Student: The target is a putative TetR-family transcriptional regulator from Deinococcus: MPDKAETVNQILALAQNLVQERGFNAVSYGDISRQLGIRNASIHYYFPSKNDLGTALARHYRQRLEMQLNHISQNVASPAEQLEQYLQAYQTVVHEDGRICLCTVLAGEYNTLPVSMQQEVGAFFDLNESWLTQVMALGQSTGELHLNGTPQQAAEALLAALEGAMLLARSHSDLRRFHDIARRSVDALRAA

The starting binder is this nanobody, with both chains numbered sequentially: QVQLVESGGGMVQPGGSLRLSCAASGFIFSIYAMHWVRRAPGKGPEWVSTIFPLFGARSYADSVEGRFTISRDNAKNTLYLQMNSLKPEDTALYYCAKSKSPDGPGENLYWGQGTQVTVSS

Predicted complex (target, then binder):
């Protein structure tokens, strides 16, 4: 049955698409209400302020990534294959219309975000770094990955490369730029 | 109202390939886990593959791992299954299915009508 949780998820999904396209500051409740066919007052019922919506959006995005990273950890034994599925996750969020990872967009607006959103953006990157550090450490111990530096340093470097690749792909309207940079970055870690 | 319309089935020889499509409507496609399930003649439903929303984590039944690839295009509200190296055992009615909850497991699915895949010489 549709309920409060379903409506919240629908609002967050539409808000995510708009923020990925325009940035957080350029999205209004009117934009969302038109697409859902509901009144602004209905959105305010679930999210009393735009700051509440933005914080919930960033938190929801991080929580969904966390669930899928946990799925990879639990169901994929090979750290090299875990890394391949991580790469596929980023390939999924990069779109030919220029949309990229939500938290990459939000990081670009960081100084104008409310503190609660800043904290969720930070937590999102911490989640990625922590998970990748564990993959790098396991890969080093099994001999499947060959790191330049510590597991944490390798994780930070890969994450930075993927984030930068998304920005370059968006700026040049060229998805292949992301895919090529990401592939080279992961292949370098797998080379014997 | 949720609608899932499968297409792309047909007859193919062993070793051949097919690409199934599923047109989705009536819900926000991009936020739901999507699944392929098949029903061979005289058999119950068999889970084939799942793709999760947002970040696209994927999983496959052992019987199709390495031969089938699930994908989605959120802009077109379309789910795909690329089937390579087809075997007679892959003969089945293939269904597109949607999780009831956004991050949900393969339980409580909404189903399409299916598209027939027949692998025979």
């Amino acid at each position: 049955m549709p309920d409060k949780a379903e409506t919240v998820n629908q609002i967050l999904a539409l808000a995510q698409n708009l923020v990925q396209e325009r940035g957080f500051n350029a999205v209004s409740y009117g934009d969302i209400s038109r697409q859902l066919g509901i009144r602004n007052a209905s959105i305010h019922y679930y999210f009393p302020s735009k700051n509440d919506l933005g914080t919930a959006l960033a938190r929801h995005y991080r929580q969904r990534l966390e669930m899928q990273l946990n799925h990879i950890s639990q169901n994929v034994a090979s750290p090299a294959e875990q890394l391949e599925q991580y790469l596929q996750a980023y390939q999924t969020v990069v779109h030919e219309d220029g949309r990229i990872c939500l938290c990459t967009v939000l990081a670009g607006e960081y100084n104008t975000l409310p503190v609660s959103m800043q904290q969720e953006v930070g937590a999102f990157f911490d989640l990625n770094e922590s998970w990748l550090t564990q993959v790098m450490a396991l890969g080093q111990s099994t001999g499947e990955l060959h790191l330049n530096g510590t597991p944490q340093q390798a994780a930070e470097a890969l994450l930075a490369a993927l984030e930068g690749a998304m920005l370059l792909a968006r700026s040049h309207s060229d998805l292949r730029r992301f895919h090529d940079i990401a592939r080279r970055s992961v292949d370098a870690l797998r080379a014997a | 109202q949720v609608q899932l319309v499968e297409s792309g089935g047909g007859m193919v020889q062993p070793g051949g390939s097919l690409r199934l499509s599923c047109a989705a409507s009536g819900f926000i496609f991009s936020i739901y886990a999507m699944h392929w399930v098949r029903r061979a003649p005289g058999k119950g439903p068999e889970w084939v593959s799942t793709i999760f929303p947002l970040f696209g984590a994927r999983s496959y039944a052992d019987s199709v791992e390495g031969r089938f690839t699930i994908s989605r295009d959120n802009a077109k509200n379309t789910l795909y299954l690329q089937m390579n190296s087809l075997k007679p055992e892959d003969t089945a009615l293939y269904y597109c299915a949607k999780s009831k909850s956004p991050d949900g497991p393969g339980e409580n699915l909404y189903w399409g009508q299916g598209t027939q895949v027949t692998v025979s010489s």

Tutor: All structures and binding outcomes here are computed, and none has been measured.

Student: Might the binder's Asp103→Trp variant be expected to bind more poorly?

Tutor: Yes, poorer binding is expected, so Asp103 stays. This CDR3 residue forms a salt bridge with target Arg64 and touches target Met67. The variant cannot be placed reliably, so excess bulk is only a possible explanation.

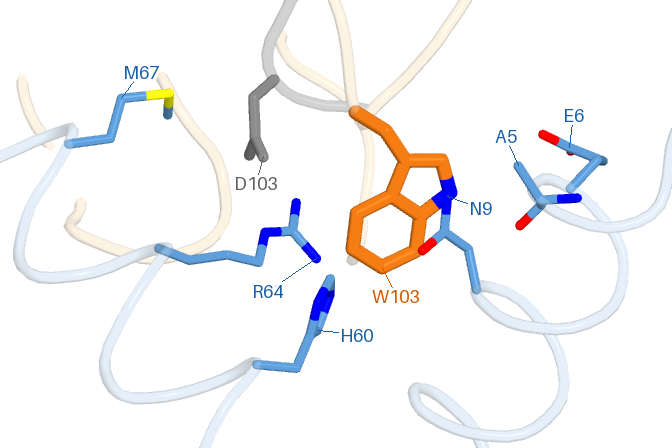
Asp103→Trp overlaid on the earlier pose, with the old side chain gray, the new one orange, and target residues including Arg64 and Met67 blue. In every panel, a dashed line is a polar contact in that particular model; the text counts only contacts that most of the models share.

Student: Does Ala57→Val reduce affinity?

Tutor: No, it raises predicted affinity greatly, and this candidate becomes the working design. In CDR2, alanine rests against target Gln68. Valine adds a backbone hydrogen bond there and reaches target Ile72. That hydrophobic contact may outweigh the loss of binder Gly56's bond to Gln68 and binder Pro102's contact with target Asn9.

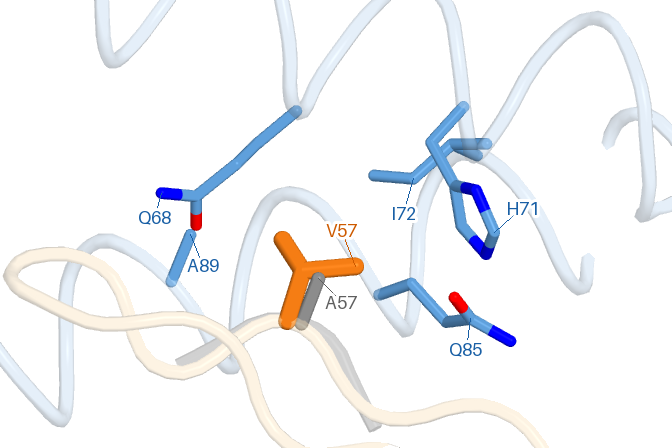
Ala57→Val beside target Gln68, His71 and Ile72.

Student: Does Ile31→Phe with Leu54→Met improve binding?

Tutor: Yes, in the prediction, and both are kept. In CDR1, Ile31 touches target Asn9, while the broader ring also covers the target's Leu12, Ala13 and Arg64, with a backbone hydrogen bond to Arg64. In CDR2, flexible Met54 retains leucine's contacts with target Tyr61 and Arg64 and adds Gln16. Either mutation could be responsible.

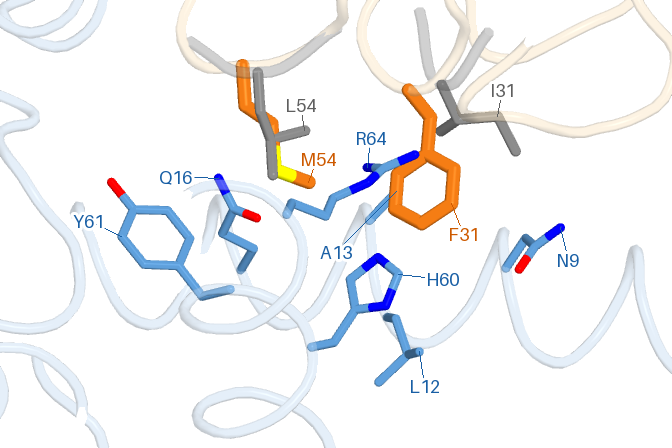
Ile31→Phe and Leu54→Met among target Leu12, Ala13, Gln16, Tyr61 and Arg64.

Student: How does Tyr32→Arg with Arg58→Phe alter recognition?

Tutor: Predicted recognition worsens sharply, so neither is kept. Tyr32 only grazes target Glu6 and Asn9, as Arg58 does target His71 and Gln88. Such light contacts don't explain the drop, and the variant has no trustworthy pose.

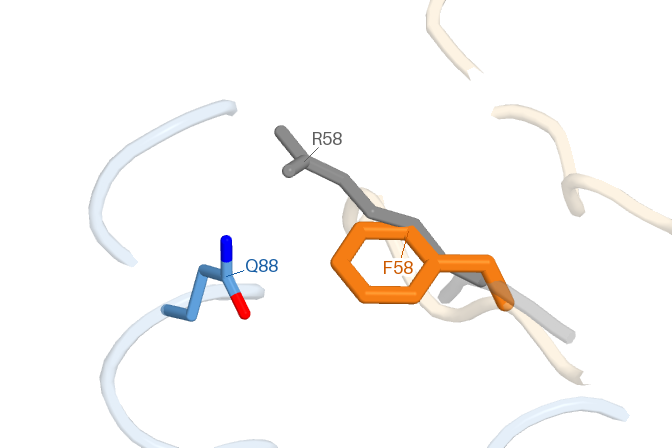
Arg58→Phe near target Gln88.

Student: Is Phe31→Tyr with Val57→Thr likely to gain or lose affinity?

Tutor: It is predicted to lose affinity, and the working design stands. Tyr31 trades target Asn9 for Gln16. Thr57 adds a hydrogen bond to target Gln68 but loses Ile72. Both mutations introduce hydroxyls where nonpolar groups may fit better.

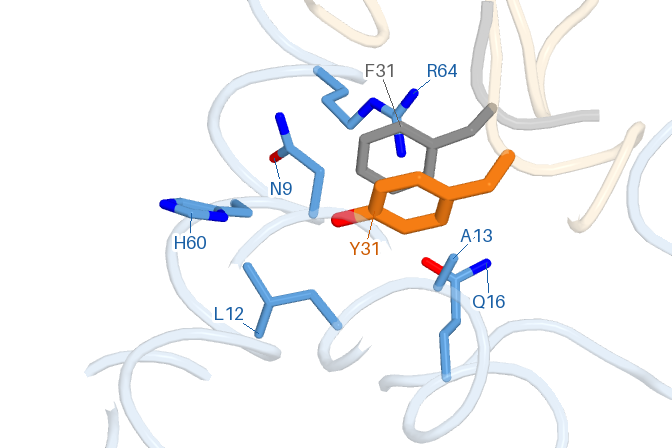
Phe31→Tyr beside target Asn9, Leu12, Ala13 and Gln16.

Student: Tell me whether Phe31→Leu with Tyr32→Arg affects binding.

Tutor: It seems to: modelled binding weakens, and both are dropped. Arg32 turns a glancing contact into a salt bridge with target Glu6, but the smaller Leu31 gives up target Leu12 and Arg64. The new charge pair may not repay the lost packing.

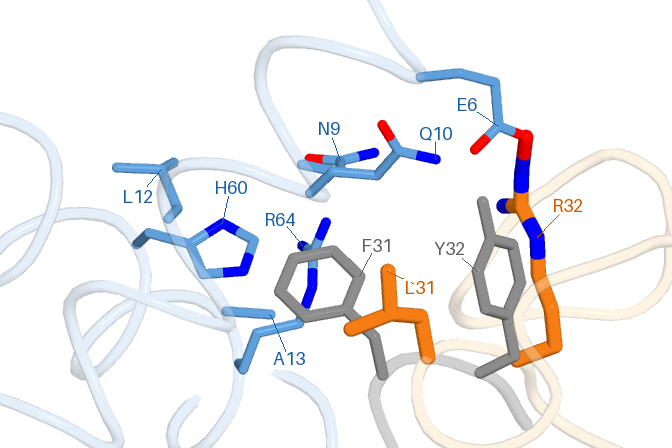
Phe31→Leu and Tyr32→Arg near target Glu6, Asn9, Leu12 and Arg64.

Student: Might Val57→Tyr be expected to bind more poorly?

Tutor: Yes, poorer binding is expected, so valine stays. Tyrosine hydrogen-bonds to target His71 but loses Ile72, and binder Pro53 loses its backbone bond to target Gln68. The large ring probably fits less well, despite new contacts from binder Phe55 and Asp103.

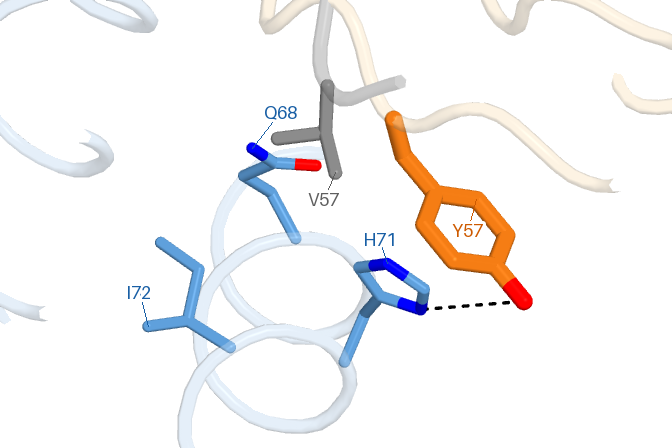
Val57→Tyr beside target Gln68, His71 and Ile72.

Student: Does Ile28→Thr with Gly104→Asp reduce affinity?

Tutor: No, computed affinity rises, and both join the working design. In CDR1, Ile28 lies against target Gln10 and Ala13. Threonine instead touches target Asn9 and hydrogen-bonds to Glu6 through both backbone and side chain. Binder position 104 makes no lasting contact before or after, though neighbouring Pro105 now meets target Met67, while binder Phe31 and Pro53 leave target Arg64. The Glu6 bonds plausibly help, but Asp104 could also act through its loop.

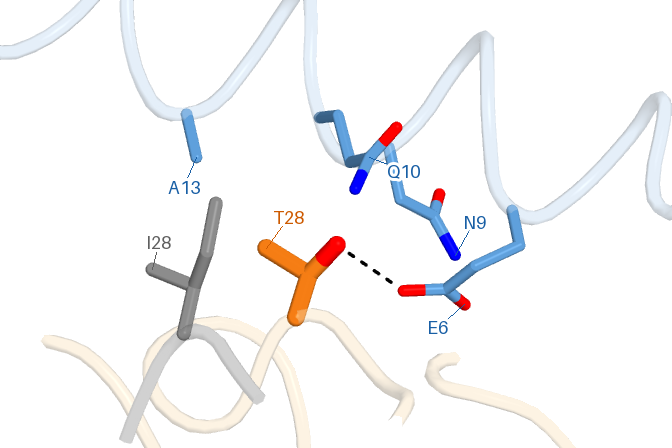
Ile28→Thr near target Glu6, Asn9, Gln10 and Ala13.

Student: Does Phe31→Asp improve binding?

Tutor: No, it makes predicted binding worse, so Phe31 stays. The ring now covers target Asn9, Leu12, Ala13 and His60. Aspartate exchanges that coverage for a hydrogen bond to His60 and a salt bridge with target Arg64, which suggests that broad packing matters more here than polar pairing.

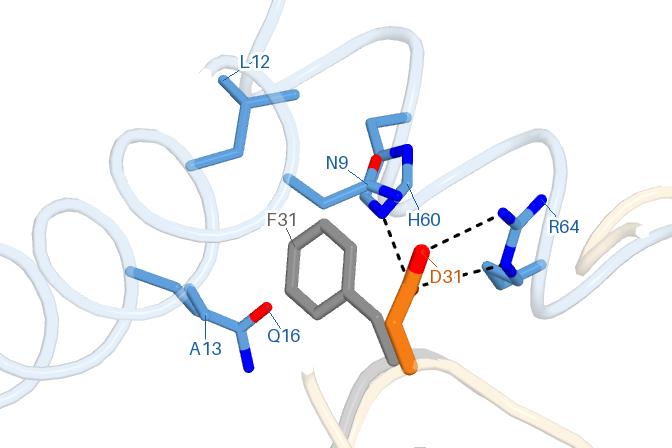
Phe31→Asp among target Leu12, Ala13, His60 and Arg64.

Student: How does Phe31→Ile with Val57→Leu alter recognition?

Tutor: Modelled recognition worsens greatly, and neither carries forward. Of the ring's partners, Ile31 keeps only target Asn9. Leu57 retains target Gln68 and Ile72 and adds His71 and Gln85, but both it and binder Gly56 lose their backbone bonds to Gln68. The longer side chain may displace the loop, though its share of the loss is unclear.

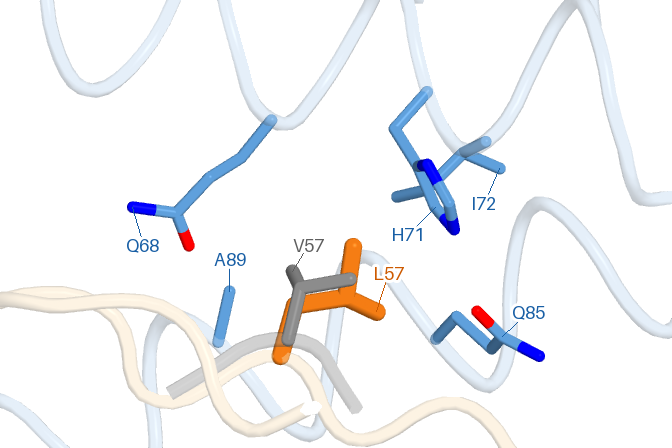
Val57→Leu beside target Gln68, His71, Ile72 and Gln85.

Student: Is Asp103→Thr likely to gain or lose affinity?

Tutor: Likely neither; predicted affinity holds, and the working design keeps aspartate. Threonine gives up the salt bridge with target Arg64 and merely brushes Gln63 and Met67. The bridge seems dispensable, perhaps because binder Pro53 and Met54 pick up target Met67 and Gln16, respectively.

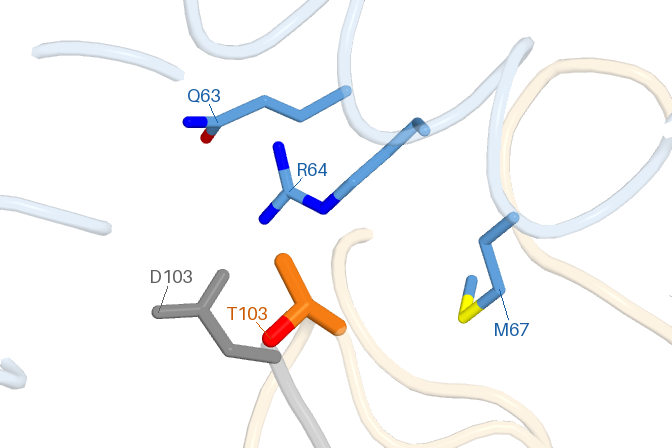
Asp103→Thr near target Gln63, Arg64 and Met67.

Student: Tell me whether Phe31→Leu with Asp103→Tyr affects binding.

Tutor: It seems to: predicted binding weakens, so this candidate is set aside. Leu31 loses target Leu12 and His60 while gaining Arg64. Tyr103 replaces the salt bridge with contacts to target His60 and Gln63, including a hydrogen bond to His60. Losing the ring at position 31 is a plausible cause, but it isn't isolated here.

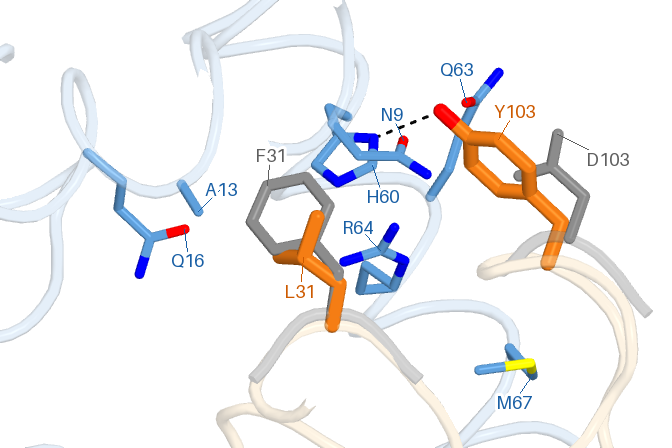
Phe31→Leu and Asp103→Tyr among target Asn9, His60, Gln63 and Arg64.

Student: Might Phe27→Asp with Val57→Met be expected to bind more poorly?

Tutor: Yes, far poorer binding is expected, and neither is kept. Phe27 in CDR1 only skims target Glu6, whereas Val57 sits against target Gln68 and Ile72. Methionine may be too long there, but no dependable pose emerges to show what either mutation does.

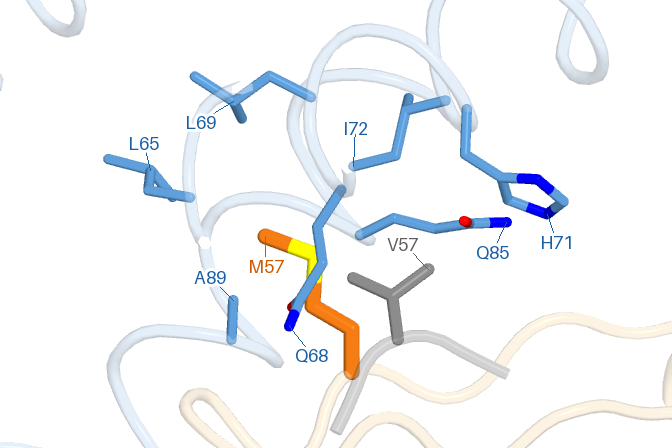
Val57→Met near target Gln68, His71 and Ile72.

Student: Does Val57→Ser reduce affinity?

Tutor: Yes, it reduces predicted affinity severely, so valine remains. Serine keeps the backbone bond and contact with target Gln68 but falls short of Ile72. This single mutation supports the idea that valine's hydrophobic reach matters.

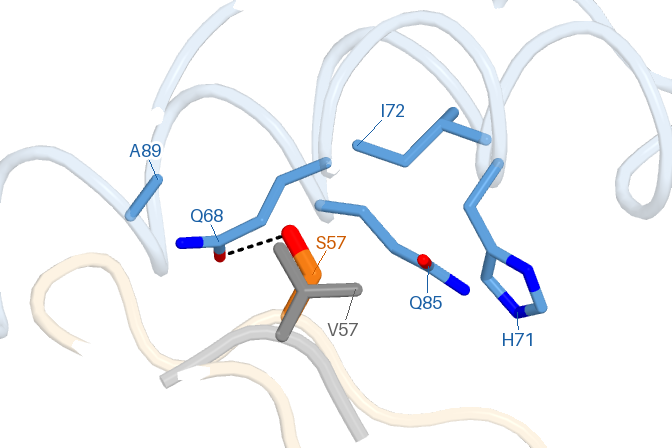
Val57→Ser beside target Gln68 and Ile72.

Student: Does Phe52→Tyr with Phe55→Ser improve binding?

Tutor: No, computed binding is much worse, so both CDR2 phenylalanines stay. Phe52 lies across target Met67, Gln68 and His71, and Phe55 nestles among target Tyr61, Arg64, Leu65, Gln68 and Val93. Serine would probably leave that largely hydrophobic site unfilled, but the variant's placement is uncertain, and Tyr52 may contribute.

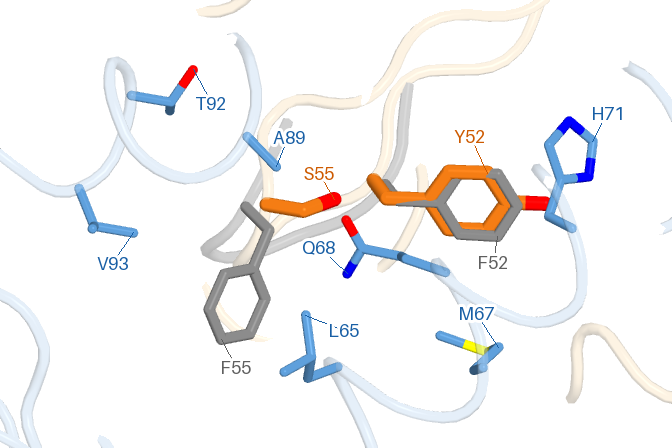
Phe52→Tyr and Phe55→Ser overlaid on the earlier pose, near target Leu65, Met67, Gln68, His71 and Val93.

Student: How does Phe52→Ile alter recognition?

Tutor: Predicted recognition worsens greatly, and Phe52 stays. Isoleucine retains target Gln68 and His71 but loses Met67. The flat ring seems to suit this helix face, and binder Phe55's new contacts with target Ala89 and Tyr90 apparently don't compensate.

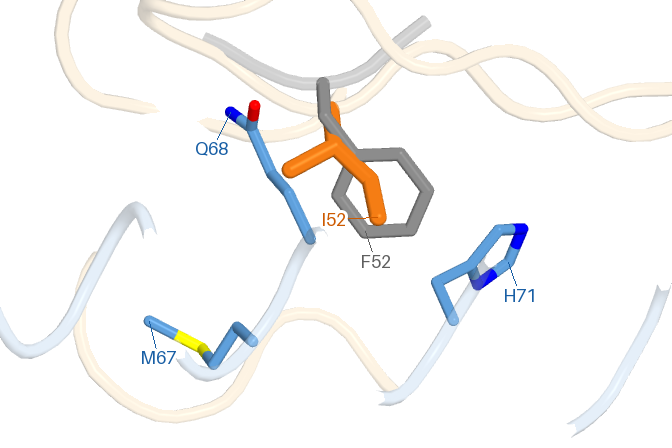
Phe52→Ile beside target Met67, Gln68 and His71.

Student: Which design is best overall?

Tutor: The one carrying Ile28→Thr, Ile31→Phe, Leu54→Met, Ala57→Val and Gly104→Asp. It is predicted to bind far better than the start, with a confidently modelled interface.

Its sequence is: QVQLVESGGGMVQPGGSLRLSCAASGFTFSFYAMHWVRRAPGKGPEWVSTIFPMFGVRSYADSVEGRFTISRDNAKNTLYLQMNSLKPEDTALYYCAKSKSPDDPGENLYWGQGTQVTVSS

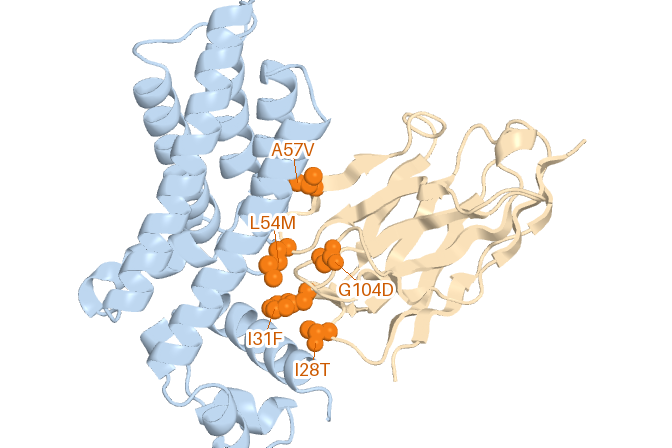
The final complex, with the target pale blue, the binder pale orange, and side chains that differ from the start as orange spheres.

Student: What does this target want from a binder?

Tutor: The predictions favor a hydrophobic CDR2 against the target's helices, with backbone hydrogen bonds to target Gln68. That means phenylalanine at binder position 52, probably another at 55, and valine at 57, which reaches target Ile72 while preserving its own backbone bond. In CDR1, they favor Phe31 spread over target Asn9, Leu12 and Ala13, with Thr28 and Tyr32 hydrogen-bonding to target Glu6. The evidence for binder Thr28, Tyr32, Met54 and Asp104 comes only from paired mutations.

They argue against smaller or more polar residues at binder position 31, removing the ring at 52, and smaller, longer or polar side chains at 57. Binder position 103 accepts aspartate or threonine, but large aromatics look unfavorable there. Above all, avoid trading well-fitted hydrophobic packing for an extra hydrogen bond or salt bridge.